Scientist: The target is GrdX protein from Peptoniphilus: MIALKDRYIVITNNSIFKDREDTIYIEGDFIDVLKSVRDYMHKGYLAISHPLPASIRMILSPVRSVIMVDNYSDQELYNKTLEIVESSIISYTNTMGIRKPDYKNIEDYKIIDKNLLYSSFDELHKEKKLVSQLLKEVEI

The starting minibinder has 66 residues: SSSKYLIILILAFRRMEKNKKERLIFIKLIGGDSDNEEEYEKVKEKILNDEEVSDEELEELFKKNL

The predicted pose of the binder on its target:
């Protein structure tokens, strides 16, 4: 097992983070963030925050940030996480249907996303067990 | 369990301690619903009156939406 030094990146379309280091800024919608997370999974990164928000009310948010790490060796966790990411894309698409994200309130959603992201990092640094439990606890 | 995500939501709310406007936005978009209108209005009124909101009040507000 490789000794882990947690190098985190954030995949996000939240413009608050556009020029920040360790951030992959996506010009696009919520769904484009999810697809980029999938693409980074195929490059060997692992999503450690759930691709979909914890609150069903946030499904209309145009903004999403997902934490990923690049230094892990657990193939079973990788395969399970990839299934979650792929099912999240399908679930988001089905749930949204023809609805559009709530761009009218986008600046509010950016603030919420920022504070949720920082709170997630606080828990990650505190417990170092966030990945599997977080992914299992976020459902739509 | 949902408890980890309740903790994350409560911590996010506490991170906005110095910003009344952000806290009002947060509870509106995360907490507000027809099913928890009483809890939402109680917390909103406390924020507007500069009163402290307990963790239990935030749990009641957020729990119904998880």
């Amino acid at each position: 097992m490789i000794a882990l030094k947690d190098r985190y990146i954030v995949i996000t379309n939240n413009s608050i983070f556009k020029d920040r280091e360790d951030t992959i800024y996506i010009e696009g919608d919520f769904i484009d963030v999810l697809k980029s997370v999938r693409d980074y999974m195929h490059k060997g990164y692992l999503a450690i925050s759930h691709p979909l928000p914890a609150s069903i009310r946030m499904i209309l948010s145009p903004v999403r940030s997902v934490i990923m790490v690049d230094n892990y060796s657990d193939q079973e966790l990788y395969n399970k996480t990839l299934e979650i990411v792929e099912s999240s894309i399908i679930s988001y698409t089905n749930t949204m249907g023809i609805r559009k994200p709530d761009y009218k309130n986008i600046e509010d959603y950016k603030i919420i996303d920022k504070n949720l992201l920082y709170s997630s990092f606080d828990e990650l640094h505190k417990e170092k067990k966030l990945v599997s439990q977080l992914l299992k606890e976020v459902e739509i | 369990s949902s408890s980890k995500y309740l903790i994350i939501l409560i911590l996010a709310f506490r991170r906005m301690e110095k910003n009344k406007k952000e806290r009002l936005i947060f509870i509106k978009l995360i907490g507000g619903d027809s099913d928890n209108e009483e809890e939402y209005e109680k917390v909103k009124e406390k924020i507007l009156n500069d009163e402290e909101v307990s963790d239990e009040e935030l749990e009641e507000l957020f729990k119904k939406n998880l």

Where do they meet?

Colleague: Binder helices 1 and 2 lie against the target's helical stretch from D108 to E127, where acidic residues flank hydrophobic I112 and L116. The binder also reaches target A54, R57 and M58. All structures and binding outcomes here are computed, and none has been measured. Each candidate makes replacements in the template, the best binder so far.

Scientist: Binder D33 forms a salt bridge with target R57. Is binding preserved, improved, or reduced following D33N?

Colleague: Preserved, by prediction. Neutral N33 only grazes R57, and binder I25 loses contact with target I112, so this loop's salt bridge seems dispensable. The template keeps D33.

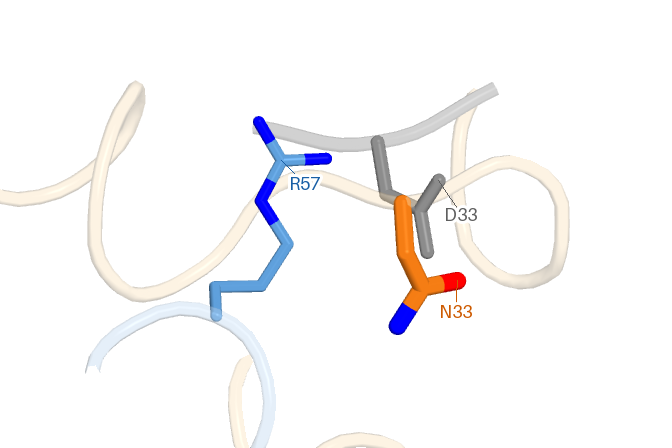
D33N near target R57, with the old side chain gray, the new one orange and target residues blue. These views use one predicted model apiece and draw its polar contacts as dashes; the text follows the consensus of the predictions, so the two can differ.

Scientist: Binder L29 rests against target Y109 and I112, while N65 skims target A54 through R57. Should I expect L29R with N65S to boost binding?

Colleague: Yes, a boost is predicted, and both enter the template. R29 keeps that packing and adds a hydrogen bond to target N105 and a salt bridge to D108. S65 hydrogen-bonds to target I56, backbone to backbone, and binder E22 gains a hydrogen bond to target N115. Arginine plausibly suits a hydrophobic patch with an acidic rim, though either replacement could be responsible.

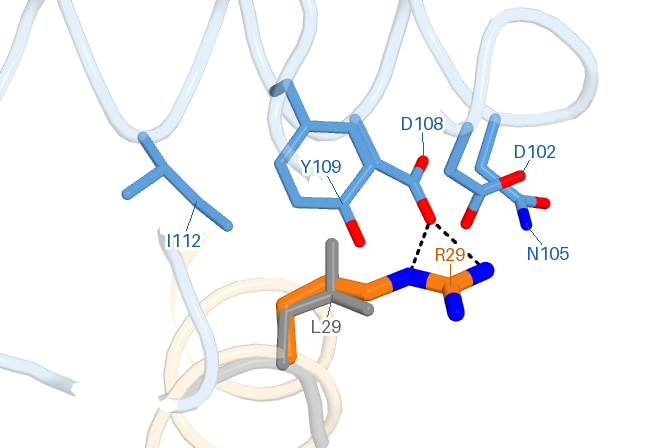
L29R among target D102, N105, D108, Y109 and I112.

Scientist: Binder R15 lies on target Y118 and S119 and pairs with D122; L66 brushes target A54. Should I expect R15V with L66V to leave binding intact, or change it?

Colleague: Change it, much for the worse in the prediction. No reliable bound arrangement emerges. Losing arginine's reach and charge may matter, but there are no contacts to confirm it.

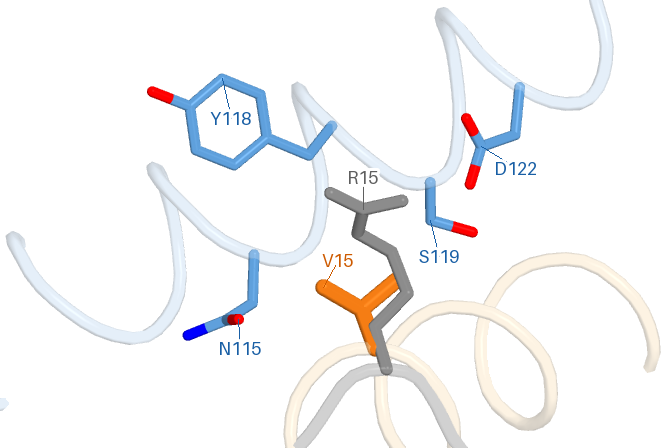
R15V overlaid on the template's pose, near target Y118, S119 and D122.

Scientist: Binder L11, in helix 1, touches target E123. Does L11S hurt binding?

Colleague: No, it is predicted to help, and S11 joins the template. Serine hydrogen-bonds to target S119. A small hydroxyl probably suits these polar surroundings better than leucine does.

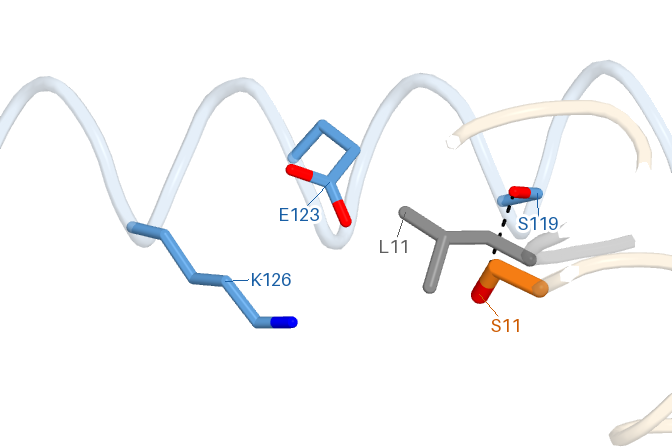
L11S beside target S119, E123 and K126.

Scientist: Binder Y5 contacts target A54, and the backbone of I8 hydrogen-bonds to target S119. Is binding preserved, improved, or reduced following Y5V with I8Y?

Colleague: Reduced, as modelled. V5 still meets A54, and Y8 hydrogen-bonds to target S120 and the L116 backbone. However, binder K4, I7 and A12 lose their respective contacts with target E127, E123 and N115. Accommodating the larger ring may displace helix 1.

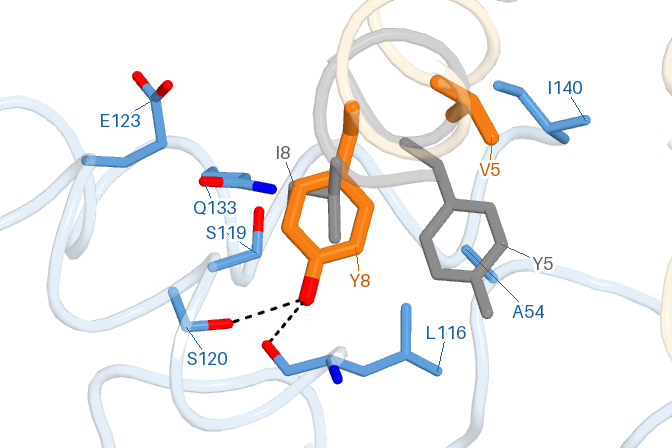
I8Y and Y5V with target A54, L116, S119, S120 and E123.

Scientist: Binder I8 and G32 use their backbones to bond to target S119 and R57, respectively. Should I expect I8S with G32E to boost binding?

Colleague: No, expect a decline. E32 keeps its backbone bond, but S8 hardly reaches target L116 or S119, and binder K4 and I7 again lose contacts. Isoleucine's bulk may help seat helix 1, though its effect isn't isolated.

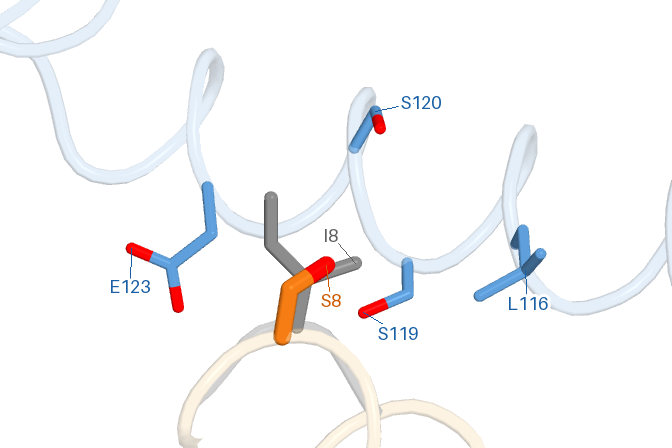
I8S near target L116, S119, S120 and E123.

Scientist: Binder A12 nestles against target N115 and L116, while R29 engages target N105, D108, Y109 and I112. Should A12S with R29P leave binding intact, or change it?

Colleague: Change it, with a large predicted loss and no dependable placement on the target. Proline probably disrupts helix 2 while removing arginine's contacts; S12 could contribute too.

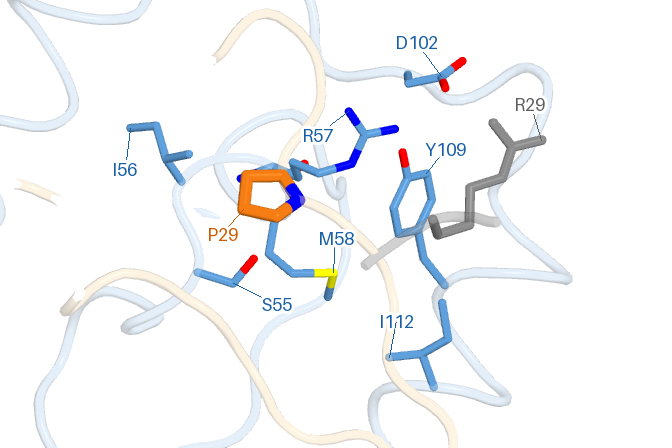
R29P overlaid on the template's pose, near target R57, M58, Y109 and I112.

Scientist: Binder I25, in helix 2, sits against target D108 and I112. Does I25R hurt binding?

Colleague: Yes, predicted binding falls sharply. R25 gains a salt bridge with D108 but leaves I112, and binder E22 loses its bonds to target K114 and N115. The new charge pair apparently cannot repay the lost hydrophobic packing and neighboring bonds.

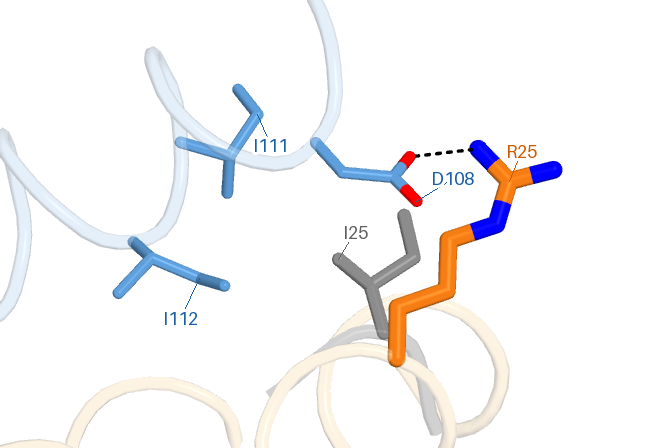
I25R beside target D108, I111 and I112.

Scientist: Binder R15 spans target Y118, S119 and D122, and G32 bonds to target R57. Is binding preserved, improved, or reduced following R15K with G32A?

Colleague: Reduced, by prediction. The D122 salt bridge and R57 backbone bond survive, but K15 no longer lies on Y118 and S119, and binder A12 leaves target L116. Charge alone may be insufficient at position 15.

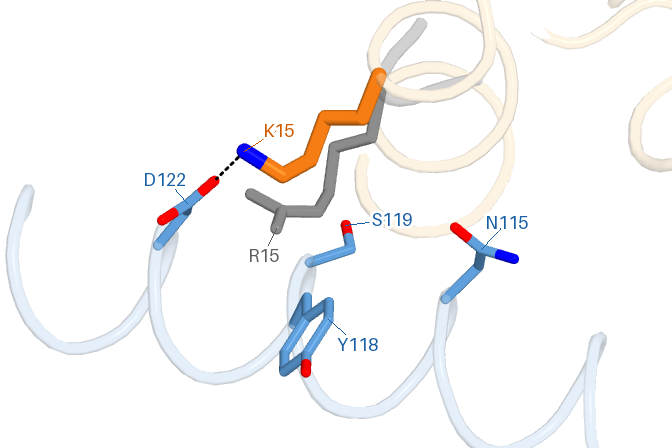
R15K with target N115, Y118, S119 and D122.

Scientist: Binder R15 pairs with target D122, while E22 touches target I111 and bonds to K114 and N115. Should I expect R15M with E22L to boost binding?

Colleague: No, expect a steep decline. M15 packs against target Y118 and S119, and L22 against I111, but both salt bridges and the hydrogen bond vanish. Binder I25 also leaves target I112. Hydrophobic substitutes seem unable to satisfy these polar partners.

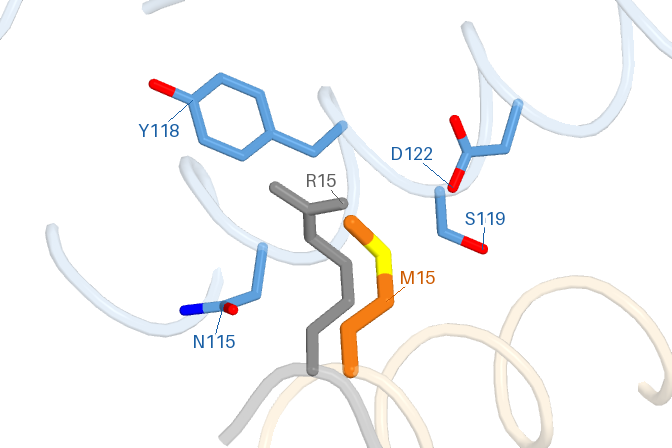
R15M near target N115, Y118, S119 and D122.

Scientist: Binder R15 and D33 form salt bridges with target D122 and R57, respectively. Should R15A with D33G leave binding intact, or change it?

Colleague: Change it, for the worse as computed. A15 has no stable contact, G33 scarcely meets R57, and binder S11 and A12 lose contacts with target S119 and L116. Since D33N is tolerated, shortening R15 is the likelier cause.

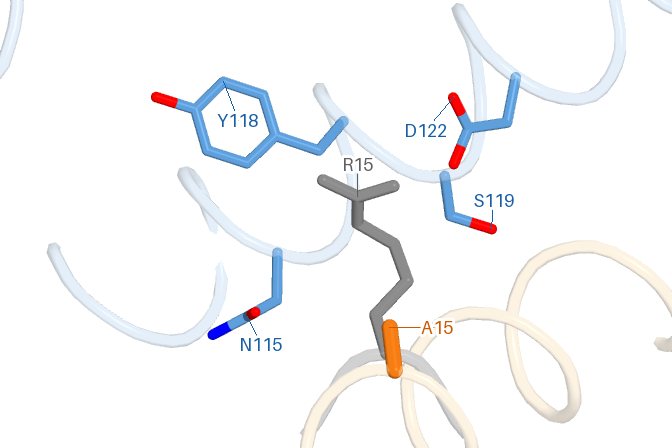
R15A beside target N115, Y118, S119 and D122.

Scientist: Binder I25 and R29 both contact target D108 and I112, with R29 also reaching N105 and Y109. Does I25Y with R29H hurt binding?

Colleague: Yes, it hurts predicted binding. Y25 trades target I112 for I111. H29 retains the packing and hydrogen-bonds to D108 and Y109, but lacks the salt bridge. Either loss could explain the decline.

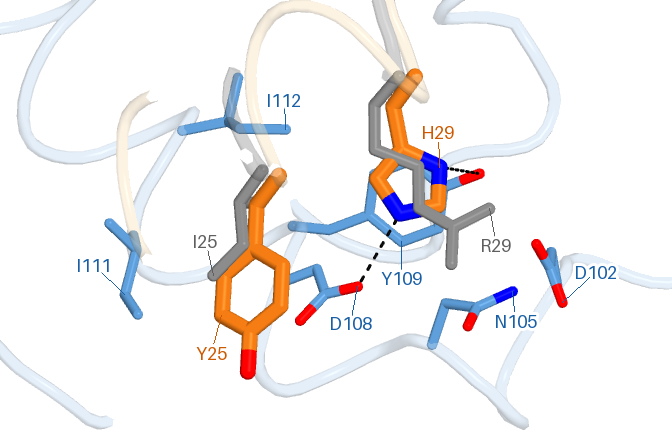
R29H and I25Y among target N105, D108, Y109, I111 and I112.

Scientist: Binder I7 leans on target E123, and G31 just grazes target R57. Is binding preserved, improved, or reduced following I7R with G31V?

Colleague: Improved, as modelled, and the template takes both. R7 forms a salt bridge with E123, while the backbones of binder V31 and I30 hydrogen-bond to target R57 and S55. Together these gains apparently outweigh binder E22 losing target K114 and N115, and I30 losing I112.

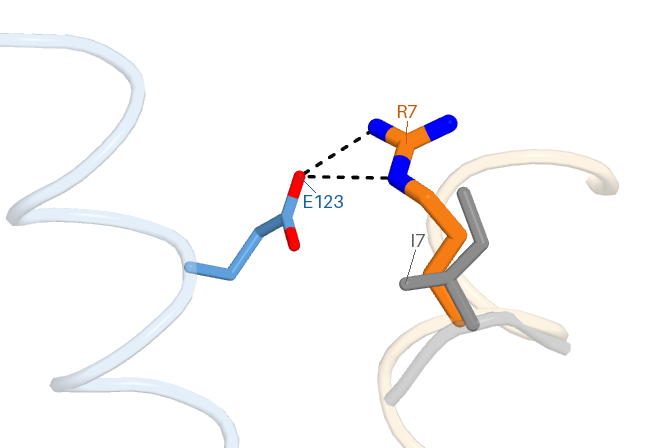
I7R next to target E123.

Scientist: Binder Y5 and M16 rest on target A54 and N115, respectively. Should I expect Y5T with M16H to boost binding?

Colleague: No, expect a large decline, with no credible pose. Both original residues may brace helix 1, but their effects can't be separated.

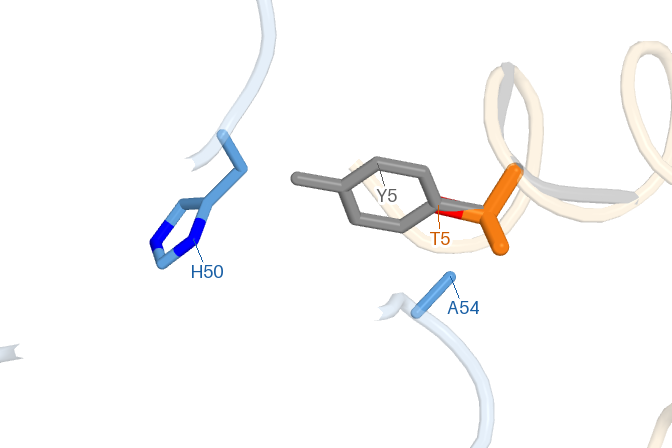
Y5T overlaid on the template's pose, near target H50 and A54.

Scientist: Binder R29 bonds to target N105 and D108 while covering Y109 and I112. Should R29N leave binding intact, or change it?

Colleague: Change it, for the worse by prediction. N29 retains only the I112 contact. This lone replacement suggests that arginine's length and charge are valuable here.

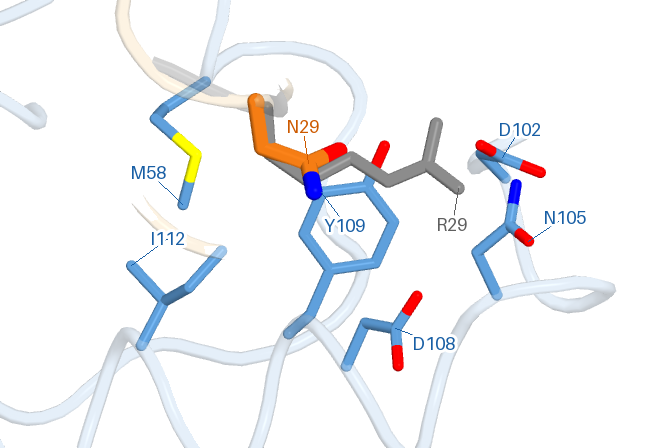
R29N with target M58, N105, D108, Y109 and I112.

Scientist: Binder R29 pairs with target D108, and G32 now only brushes target R57. Does R29Y with G32K hurt binding?

Colleague: Yes, modelled binding weakens. Y29 keeps the packing and hydrogen-bonds to target N105 and D108, and the K32 backbone bonds to R57. Those plentiful contacts don't readily explain the decline, though the missing salt bridge may contribute.

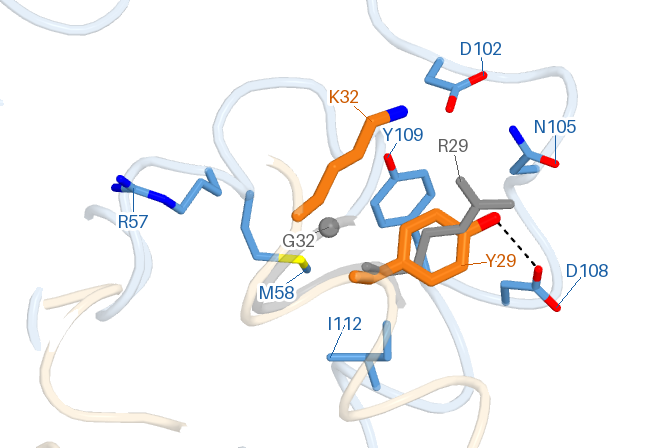
R29Y and G32K among target R57, N105, D108, Y109 and I112.

Scientist: Binder R15 contacts target Y118, S119 and D122, and the V31 backbone bonds to target R57. Is binding preserved, improved, or reduced following R15K with V31L?

Colleague: Reduced, as computed. Here K15 keeps both packing and salt bridge, while L31 almost loses touch with R57. The lost backbone bond may be responsible, or lysine may imitate arginine imperfectly.

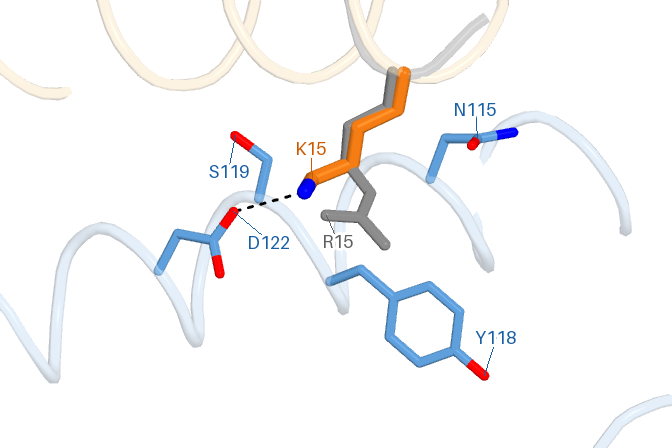
R15K beside target N115, Y118, S119 and D122.

Scientist: Which design comes out best overall?

Colleague: The one carrying I7R, L11S, L29R, G31V and N65S. Its interface is confidently modelled, and its predicted binding is far better than the starting design's: SSSKYLRILISAFRRMEKNKKERLIFIKRIVGDSDNEEEYEKVKEKILNDEEVSDEELEELFKKSL

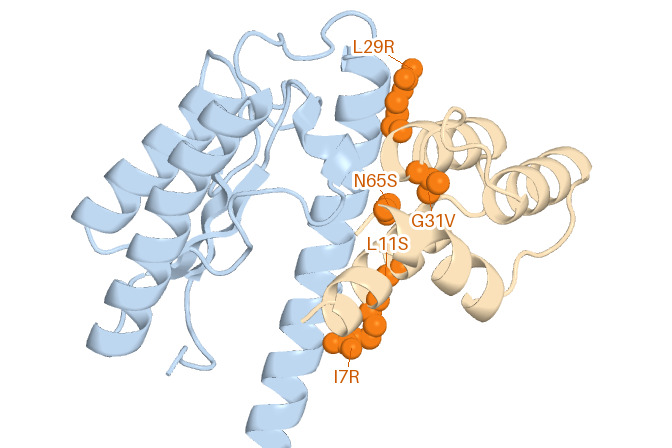
The final complex, with the target pale blue, the binder pale orange and side chains that differ from the start as orange spheres.

Scientist: What does this target want from a binder?

Colleague: The predictions favor arginines at binder positions 15 and 29, long enough to pack against the target while pairing with its D122 and D108. They also favor a small polar residue at 11, facing target S119. R7, opposite target E123, is favored jointly with V31; binder I30, V31 and S65 hold target S55 through R57 with backbone bonds.

The favored hydrophobic center keeps binder A12, I25 and F26 against target I112 and L116. Binder Y5, I8 and M16 look worth retaining, though that evidence comes from paired replacements, while the charge at 33 appears optional. The predictions discourage shortening or neutralizing R15 and R29, putting proline at 29, and trading I25's hydrophobic packing for a salt bridge.